Target, a bacterial DUF3764 domain-containing protein: MEIFFIAKFTCSYNEWKSVYDGDLELRKQFMKDDLVGKVNENTAMIKATITDPEKMEKVMSERIPEIAPKLGLEHEIYTLTKMNNE

Starting design, a 69-residue minibinder: SMARIEITPDEVFIELLYLKRKDYEEMSKLKESMAETLEEYGFDVDLELEEDEEGTEFEIVLKAKRKKN

The predicted pose of the binder on its target:
Amino acid sequence: MEIFFIAKFTCSYNEWKSVYDGDLELRKQFMKDDLVGKVNENTAMIKATITDPEKMEKVMSERIPEIAPKLGLEHEIYTLTKMNNE
Amino acid sequence: SMARIEITPDEVFIELLYLKRKDYEEMSKLKESMAETLEEYGFDVDLELEEDEEGTEFEIVLKAKRKKN
């Protein structure tokens, strides 16, 4: 499953990126091949391949509340599903 | 930098203006990967990667529309 995140935060990009990079072992449980791009100081884009959608929901539901107040973090999440008919 | 981002089930429009070189290099890899993925999922994709004359500011425009029968 291919997924596209827009991360919006009130902290600086570097502060967000430091937390993002520090969470690598958590992310590996449910995603691979992530690419990160800076939009501006308060917005980043992430593209990744989700290997375990149920695990993503569980891990993020626990981790995001821990960090969101400090970073002012919100996500917009867009998923792509393949059409495997015929 | 400045950004316009509009995403619907049938259309993607992302415009990033005035990027610095470092940010452009990282974002262009992301947008190339995104464009390739969108094509695999049945979108017609146009990705424009541009720099200004002085080579100090960069622009990325990704446009995608789902193909129709």

The site was a β-sheet face of the target, with hydrophobic Phe4, Ile6 and Met45 bordered by charged residues such as Lys38 and Lys47. The binder covered it with a helix and its first two strands. All structures and outcomes here came from computation, and none from experiment.

The first variant was S1A/I5V/D23M/Y41M. Binder Ser1 had hydrogen-bonded to the backbone of target Val39, while Ile5 touched target Ile6 and Met45, Asp23 target Lys38, and Tyr41 target Glu2 and loop residues 80–82. Given these substitutions, the binder was predicted to bind far worse. No reliable pose emerged, and no single substitution could be blamed.

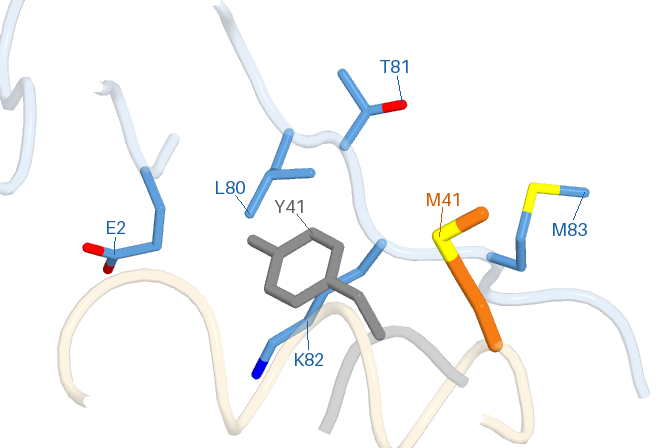
Y41M, laid onto the earlier pose, near target Glu2 and Leu80–Met83, with the old side chain gray, the new one orange and target residues blue. Dashes in these pictures mark polar contacts in a single prediction; the description keeps to bonds found in a majority of the models.

I5Y changed only the binder isoleucine lying against target Ile6 and Met45. Against the starting design, predicted binding was better, and this became the current lead. Tyr5 still touched target Ile6 and added hydrogen bonds to target Lys8 and Glu76, suggesting that it usefully bridged the hydrophobic patch and its charged rim.

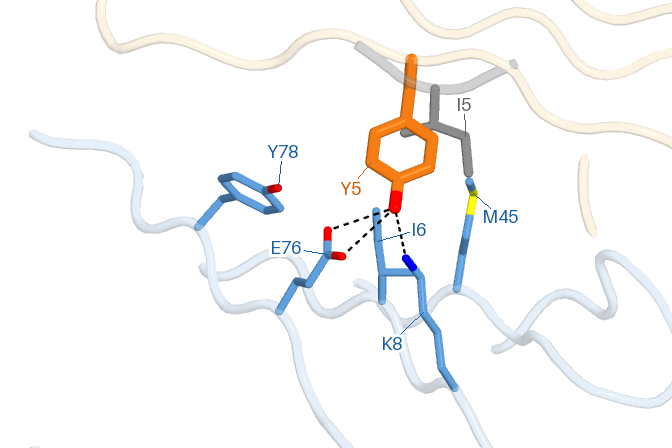
I5Y with target Ile6, Lys8, Met45 and Glu76.

D23N neutralized the binder aspartate resting against target Lys38. With it, the modelled grip was far weaker, and the binder could not be placed reliably. Asparagine is nearly the same size, so lost attraction to the lysine was the likely cause.

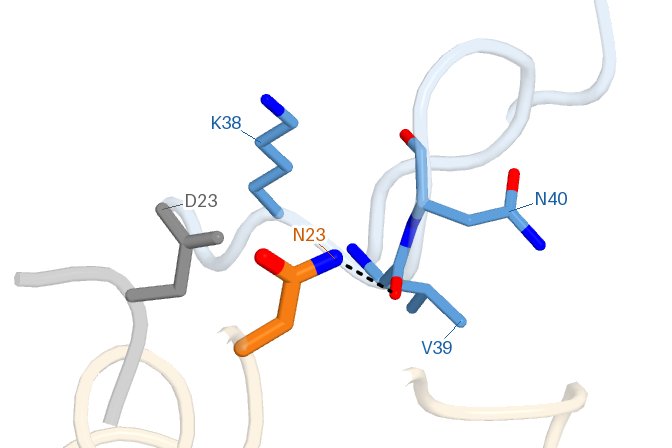
D23N with target Lys38, Val39 and Asn40.

K29E reversed the charge of a binder helix residue that grazed target Leu35. Introduced into the current lead, it produced no net change in predicted binding and was set aside. Glu29 sat more fully against the leucine, which offered no partner for either charge.

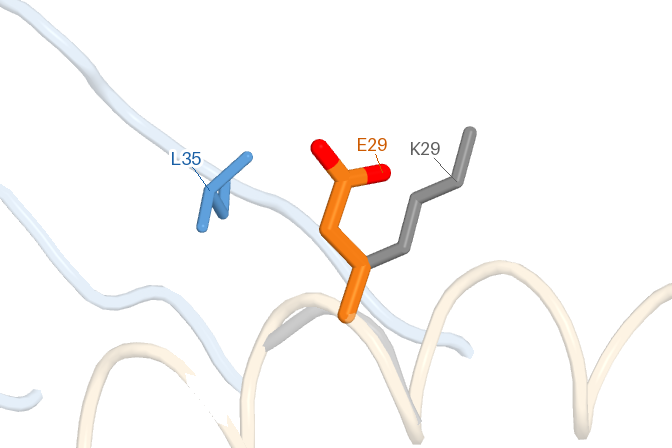
K29E beside target Leu35.

A3T/Y5W/I7N/K31V replaced the binder's hydrogen-bonding Tyr5, its Ile7 on target Phe4 and Tyr78, and two marginal contacts. When these were applied, computed binding went down. The pose shifted, Trp5 made neither of the tyrosine's hydrogen bonds, and binder positions 7 and 14 left target Phe4. These losses probably outweighed a new backbone hydrogen bond from Asn7 to target Thr79.

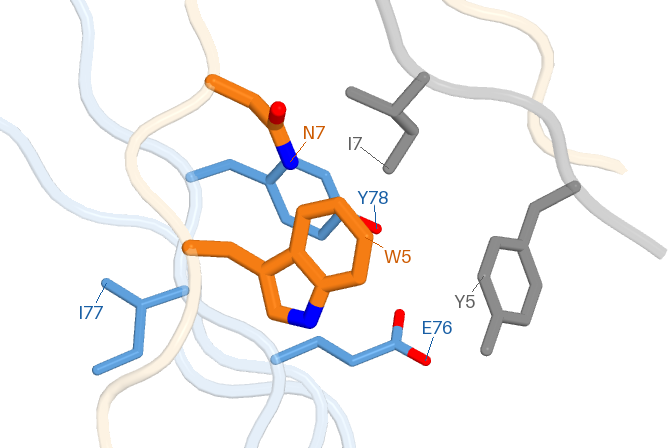
Y5W/I7N near target Glu76, Ile77 and Tyr78, with the old binder laid onto the new pose.

Y5I/E11G/K31M/E32R changed binder Tyr5 again, along with Lys31, which brushed target Phe4 and Met45, and two residues outside the interface. The target was expected to be held about equally tightly, so the lead stood. The hydrogen bonds from position 5 vanished, but binder Ile5, Ile14 and Met31 gathered on target Met45, perhaps compensating with hydrophobic contact.

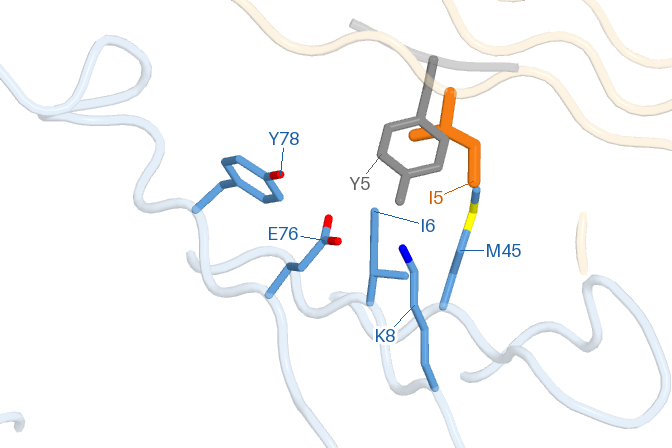
Y5I with target Ile6, Lys8, Met45 and Glu76.

In L19T/R21K/S28A/K29E, binder Leu19 had skimmed target Lys38 and Val39, and Lys29 target Leu35; the others had no lasting contact. The variant was predicted to bind better and became the current lead. Glu29 met target Leu35, Thr19 stood clear, and binder Tyr18 gained a hydrogen bond to the backbone of target Lys38. That bond may have helped, since K29E alone had been neutral, but the responsible substitution was not isolated.

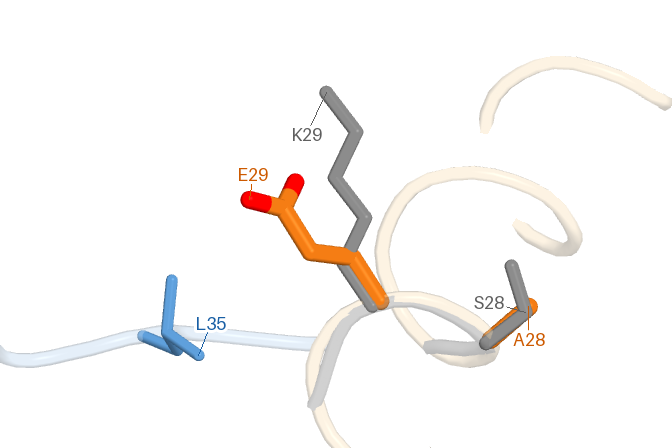
K29E/S28A near target Leu35.

L17G/Y18W/K31L/E50D replaced that binder tyrosine, the marginal Lys31 and two residues without steady target contact. Compared with the current lead, computed binding was better, and all four were carried forward. Trp18 kept the bond to the backbone of target Lys38, while the other three made no steady contact. The contacts did not explain the gain.

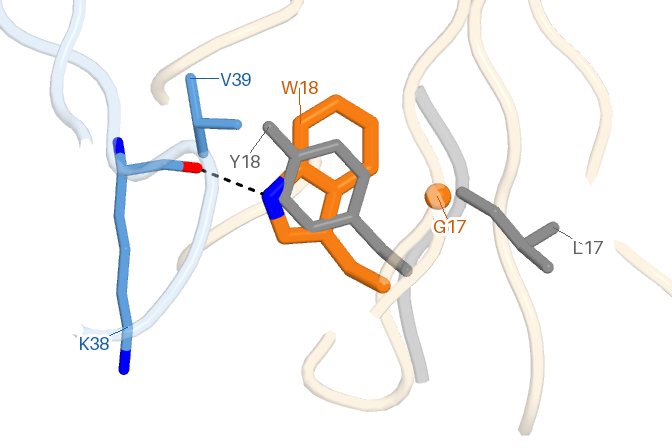
Y18W/L17G near target Lys38 and Val39.

Y5F removed the hydroxyl through which binder Tyr5 bonded to target Lys8 and Glu76. With it, the binder gripped worse in the model. Phe5 lay against target Ile6, Val39 and Met45, and binder Leu16 lost target Met45. The hydroxyl therefore seemed to supply something the ring alone could not.

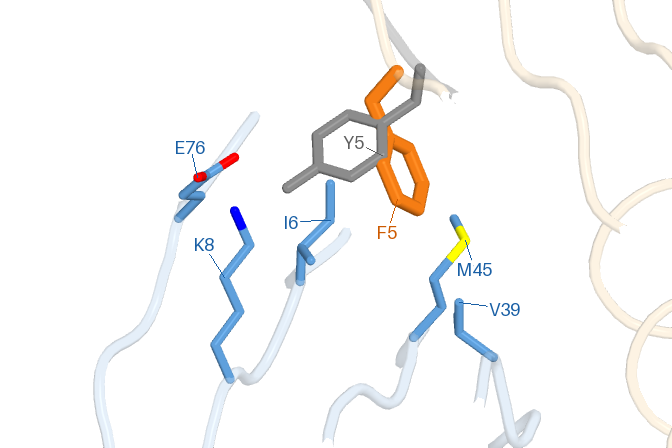
Y5F with target Ile6, Lys8, Val39, Met45 and Glu76.

L16W enlarged a binder strand residue that touched target Val39 and Met45. In the current lead, it produced a loss in predicted binding. Trp16 also reached target Ile6, but binder Ile7 and Ile14 both came off target Phe4, as though the bulky ring had propped the sheet away.

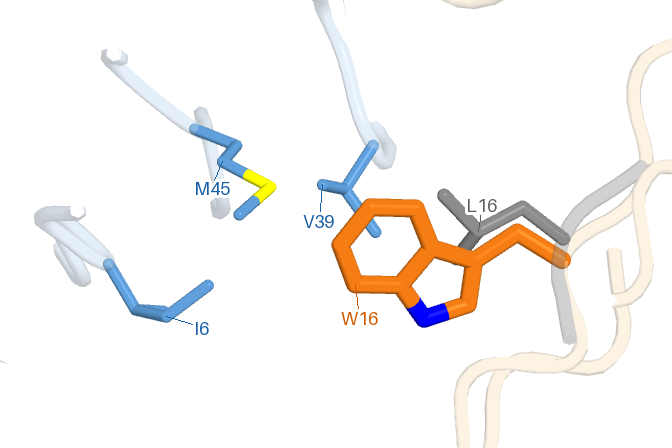
L16W with target Ile6, Val39 and Met45.

In A3L/E29A/L38I/Y41W, binder Tyr41 had rested on target Leu80 and Thr81, and Glu29 on target Leu35, while Ala3 and Leu38 had little or no contact. With these applied, computed binding fell steeply. The binder adopted a different pose, with Trp41 on target Phe4, Leu35, Val36, Met45 and Lys47. The indole may have competed for the patch normally covered by binder Leu30.

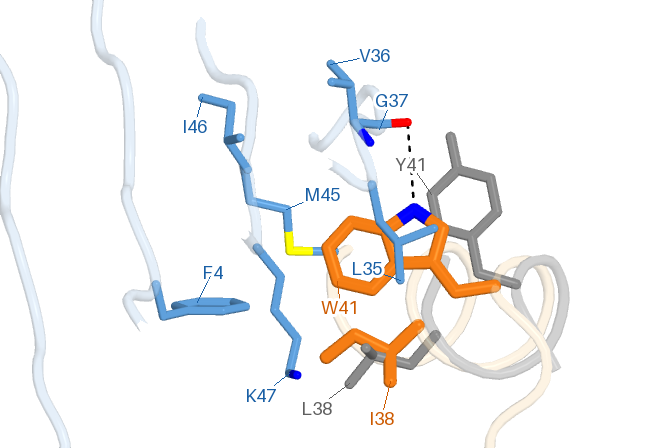
Y41W/L38I near target Phe4, Leu35, Met45 and Lys47, with the old binder laid onto the new pose.

M34F replaced the binder methionine that touched target Phe4, Lys47 and Leu80. The predicted hold on the target was about as tight, and the lead was unchanged. Phe34 kept the first two contacts, apparently an adequate hydrophobic substitute.

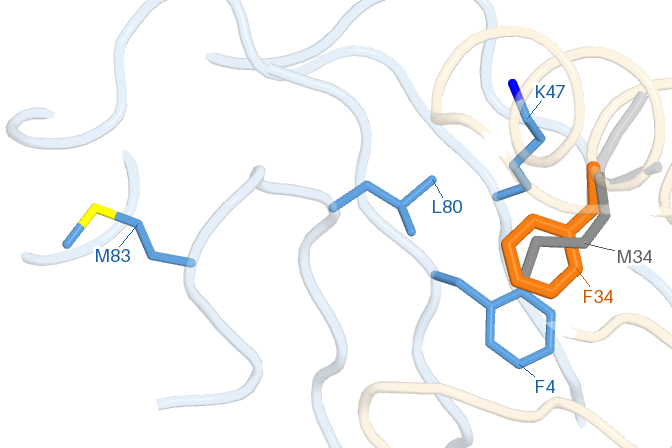
M34F with target Phe4, Lys47 and Leu80.

D23W/E26L/Y41T/R66N altered binder Asp23, salt-bridged to target Lys38, as well as Tyr41 on the target loop and two glancing contacts. This variant was predicted to bind far worse and had no dependable pose. Loss of the charge pair was a plausible cause, given D23N, though the other substitutions could have contributed.

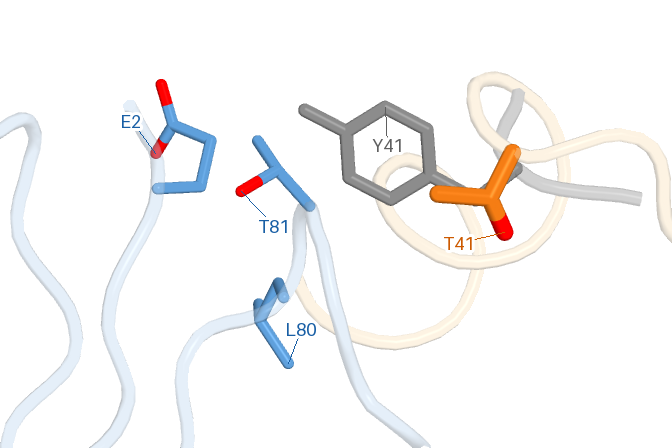
Y41T, laid onto the earlier pose, near target Glu2, Leu80 and Thr81.

In I7V/P9R/M27Y/E29G, binder Ile7 had touched target Phe4 and Tyr78, Met27 target residues 37–39 and Met45, and Glu29 target Leu35; Pro9 had no steady partner. Against the current lead, predicted binding was far worse. The pose moved, Tyr27 lost target Val39, and binder positions 7 and 14 lost target Phe4. A shorter strand residue and a stiffer, bulkier helix residue may together have spoiled the fit.

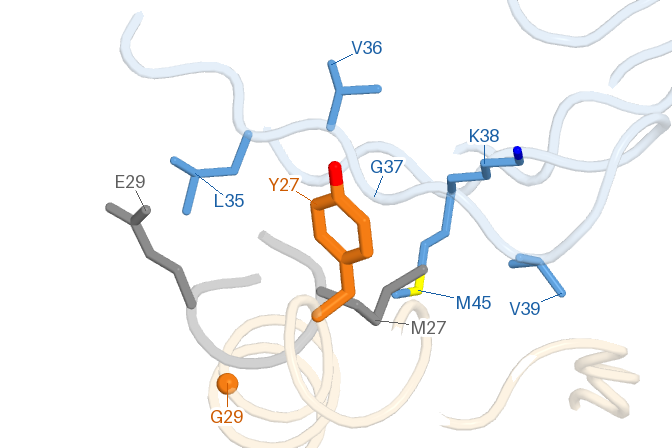
M27Y/E29G with target Leu35–Val39 and Met45.

L16I/E29L/S33Q/M34F changed four binder contacts: Leu16 with target Val39 and Met45, Glu29 with target Leu35, Ser33's hydrogen bond to target Lys47, and Met34 with target Phe4, Lys47 and Leu80. The modelled grip was about the same, and the variant was not kept. Gln33 lost the hydrogen bond but reached target Leu35, and binder Leu38 took over target Leu80 from position 34, so the changes possibly balanced.

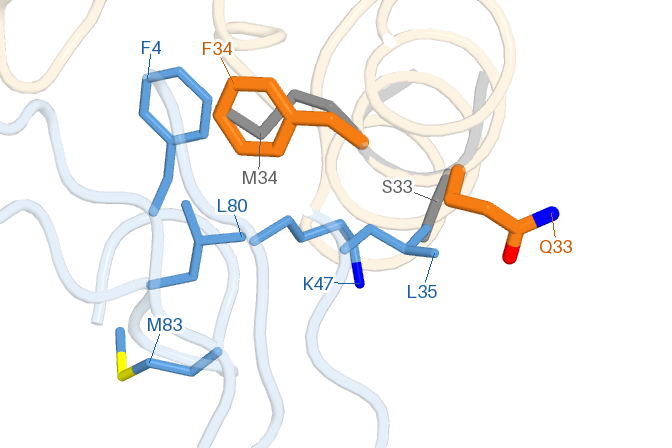
M34F/S33Q with target Phe4, Leu35, Lys47 and Leu80.

E29G removed the binder side chain lying on target Leu35. It produced no net change in computed binding, leaving the lead in place. Gly29 hardly reached the leucine, suggesting that this contact was dispensable.

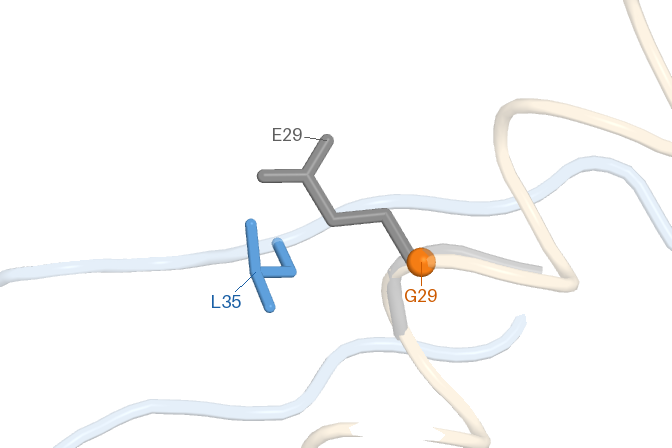
E29G beside target Leu35.

L38Y replaced a binder leucine with no steady target contact in the current lead. When it was applied, predicted binding stayed flat, and it was set aside. Tyr38 reached target Leu80 and binder Arg66 bonded to the backbone of target Lys82, but these peripheral contacts seemed to add little.

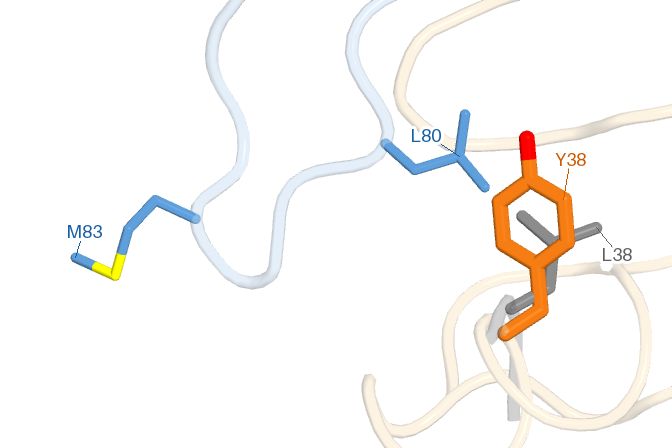
L38Y with target Leu80 and Met83.

E29Q took the charge off the binder glutamate beside target Leu35. The target was expected to be held equally tightly, and the lead stood. Gln29 made the same contact, consistent with a position indifferent to charge.

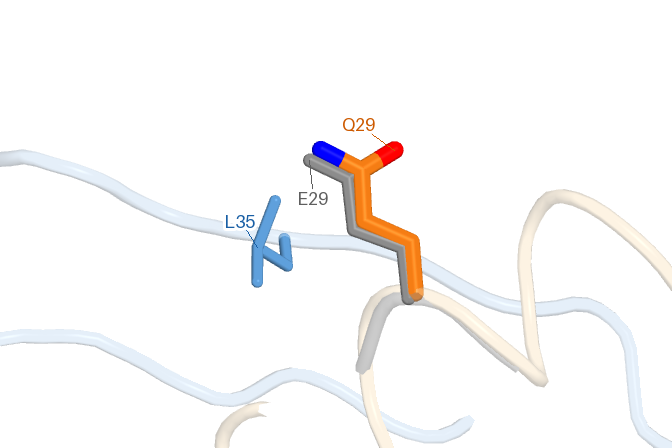
E29Q beside target Leu35.

I7W enlarged the binder residue on target Phe4 and Tyr78. Given this substitution, the binder was predicted to bind worse. Trp7 kept both partners, but binder Tyr5 lost its bond to target Glu76 and Ile14 left target Phe4, probably through crowding.

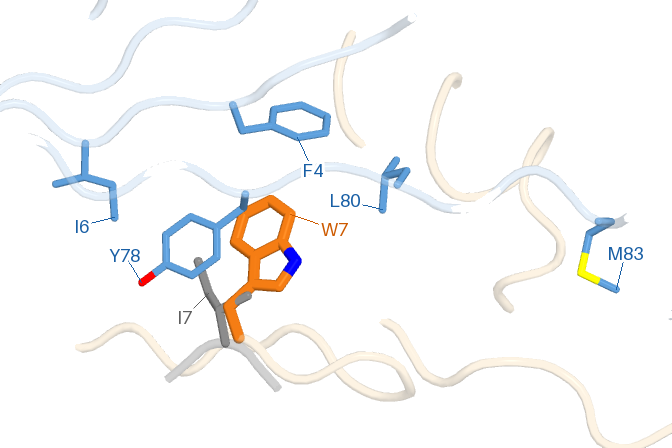
I7W with target Phe4, Ile6, Tyr78 and Leu80.

The best design overall carried I5Y/L17G/Y18W/L19T/R21K/S28A/K29E/K31L/E50D. Its interface was confidently modelled, and it was predicted to bind far better than the start.

Final sequence: SMARYEITPDEVFIELGWTKKKDYEEMAELLESMAETLEEYGFDVDLELDEDEEGTEFEIVLKAKRKKN

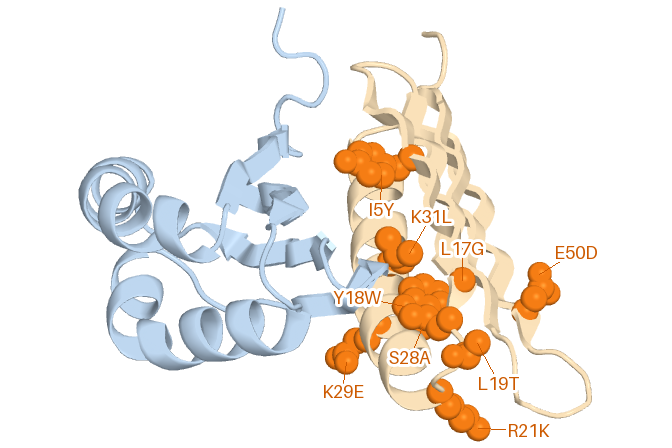
The final complex, with the target pale blue, the binder pale orange and side chains that differ from the start as orange spheres.

The predictions favored a close-fitting hydrophobic center with polar anchors at its edges. One anchor was binder Asp23, paired with target Lys38; every variant lacking it lost a reliable pose. Another was binder Tyr5, whose hydroxyl reached target Lys8 and Glu76, although isoleucine matched it when accompanied by other substitutions. Between them, binder Ile7, Ile14, Leu16, Met27, Leu30 and Met34 covered the surface around target Phe4 and Met45. At the rim, tyrosine or tryptophan at binder position 18 bonded to the backbone of target Lys38, binder Ser33 and Thr37 bonded to target Lys47, and binder Tyr41 met the target loop, though none of these was tested alone.

Binder position 29 tolerated varied side chains, and positions 34 and 38 accepted aromatic rings without predicted gain. The predictions disfavored removing the charge at binder position 23, trimming Tyr5 to phenylalanine, and putting tryptophan at 7 or 16, where medium-sized aliphatic side chains appeared to fit better.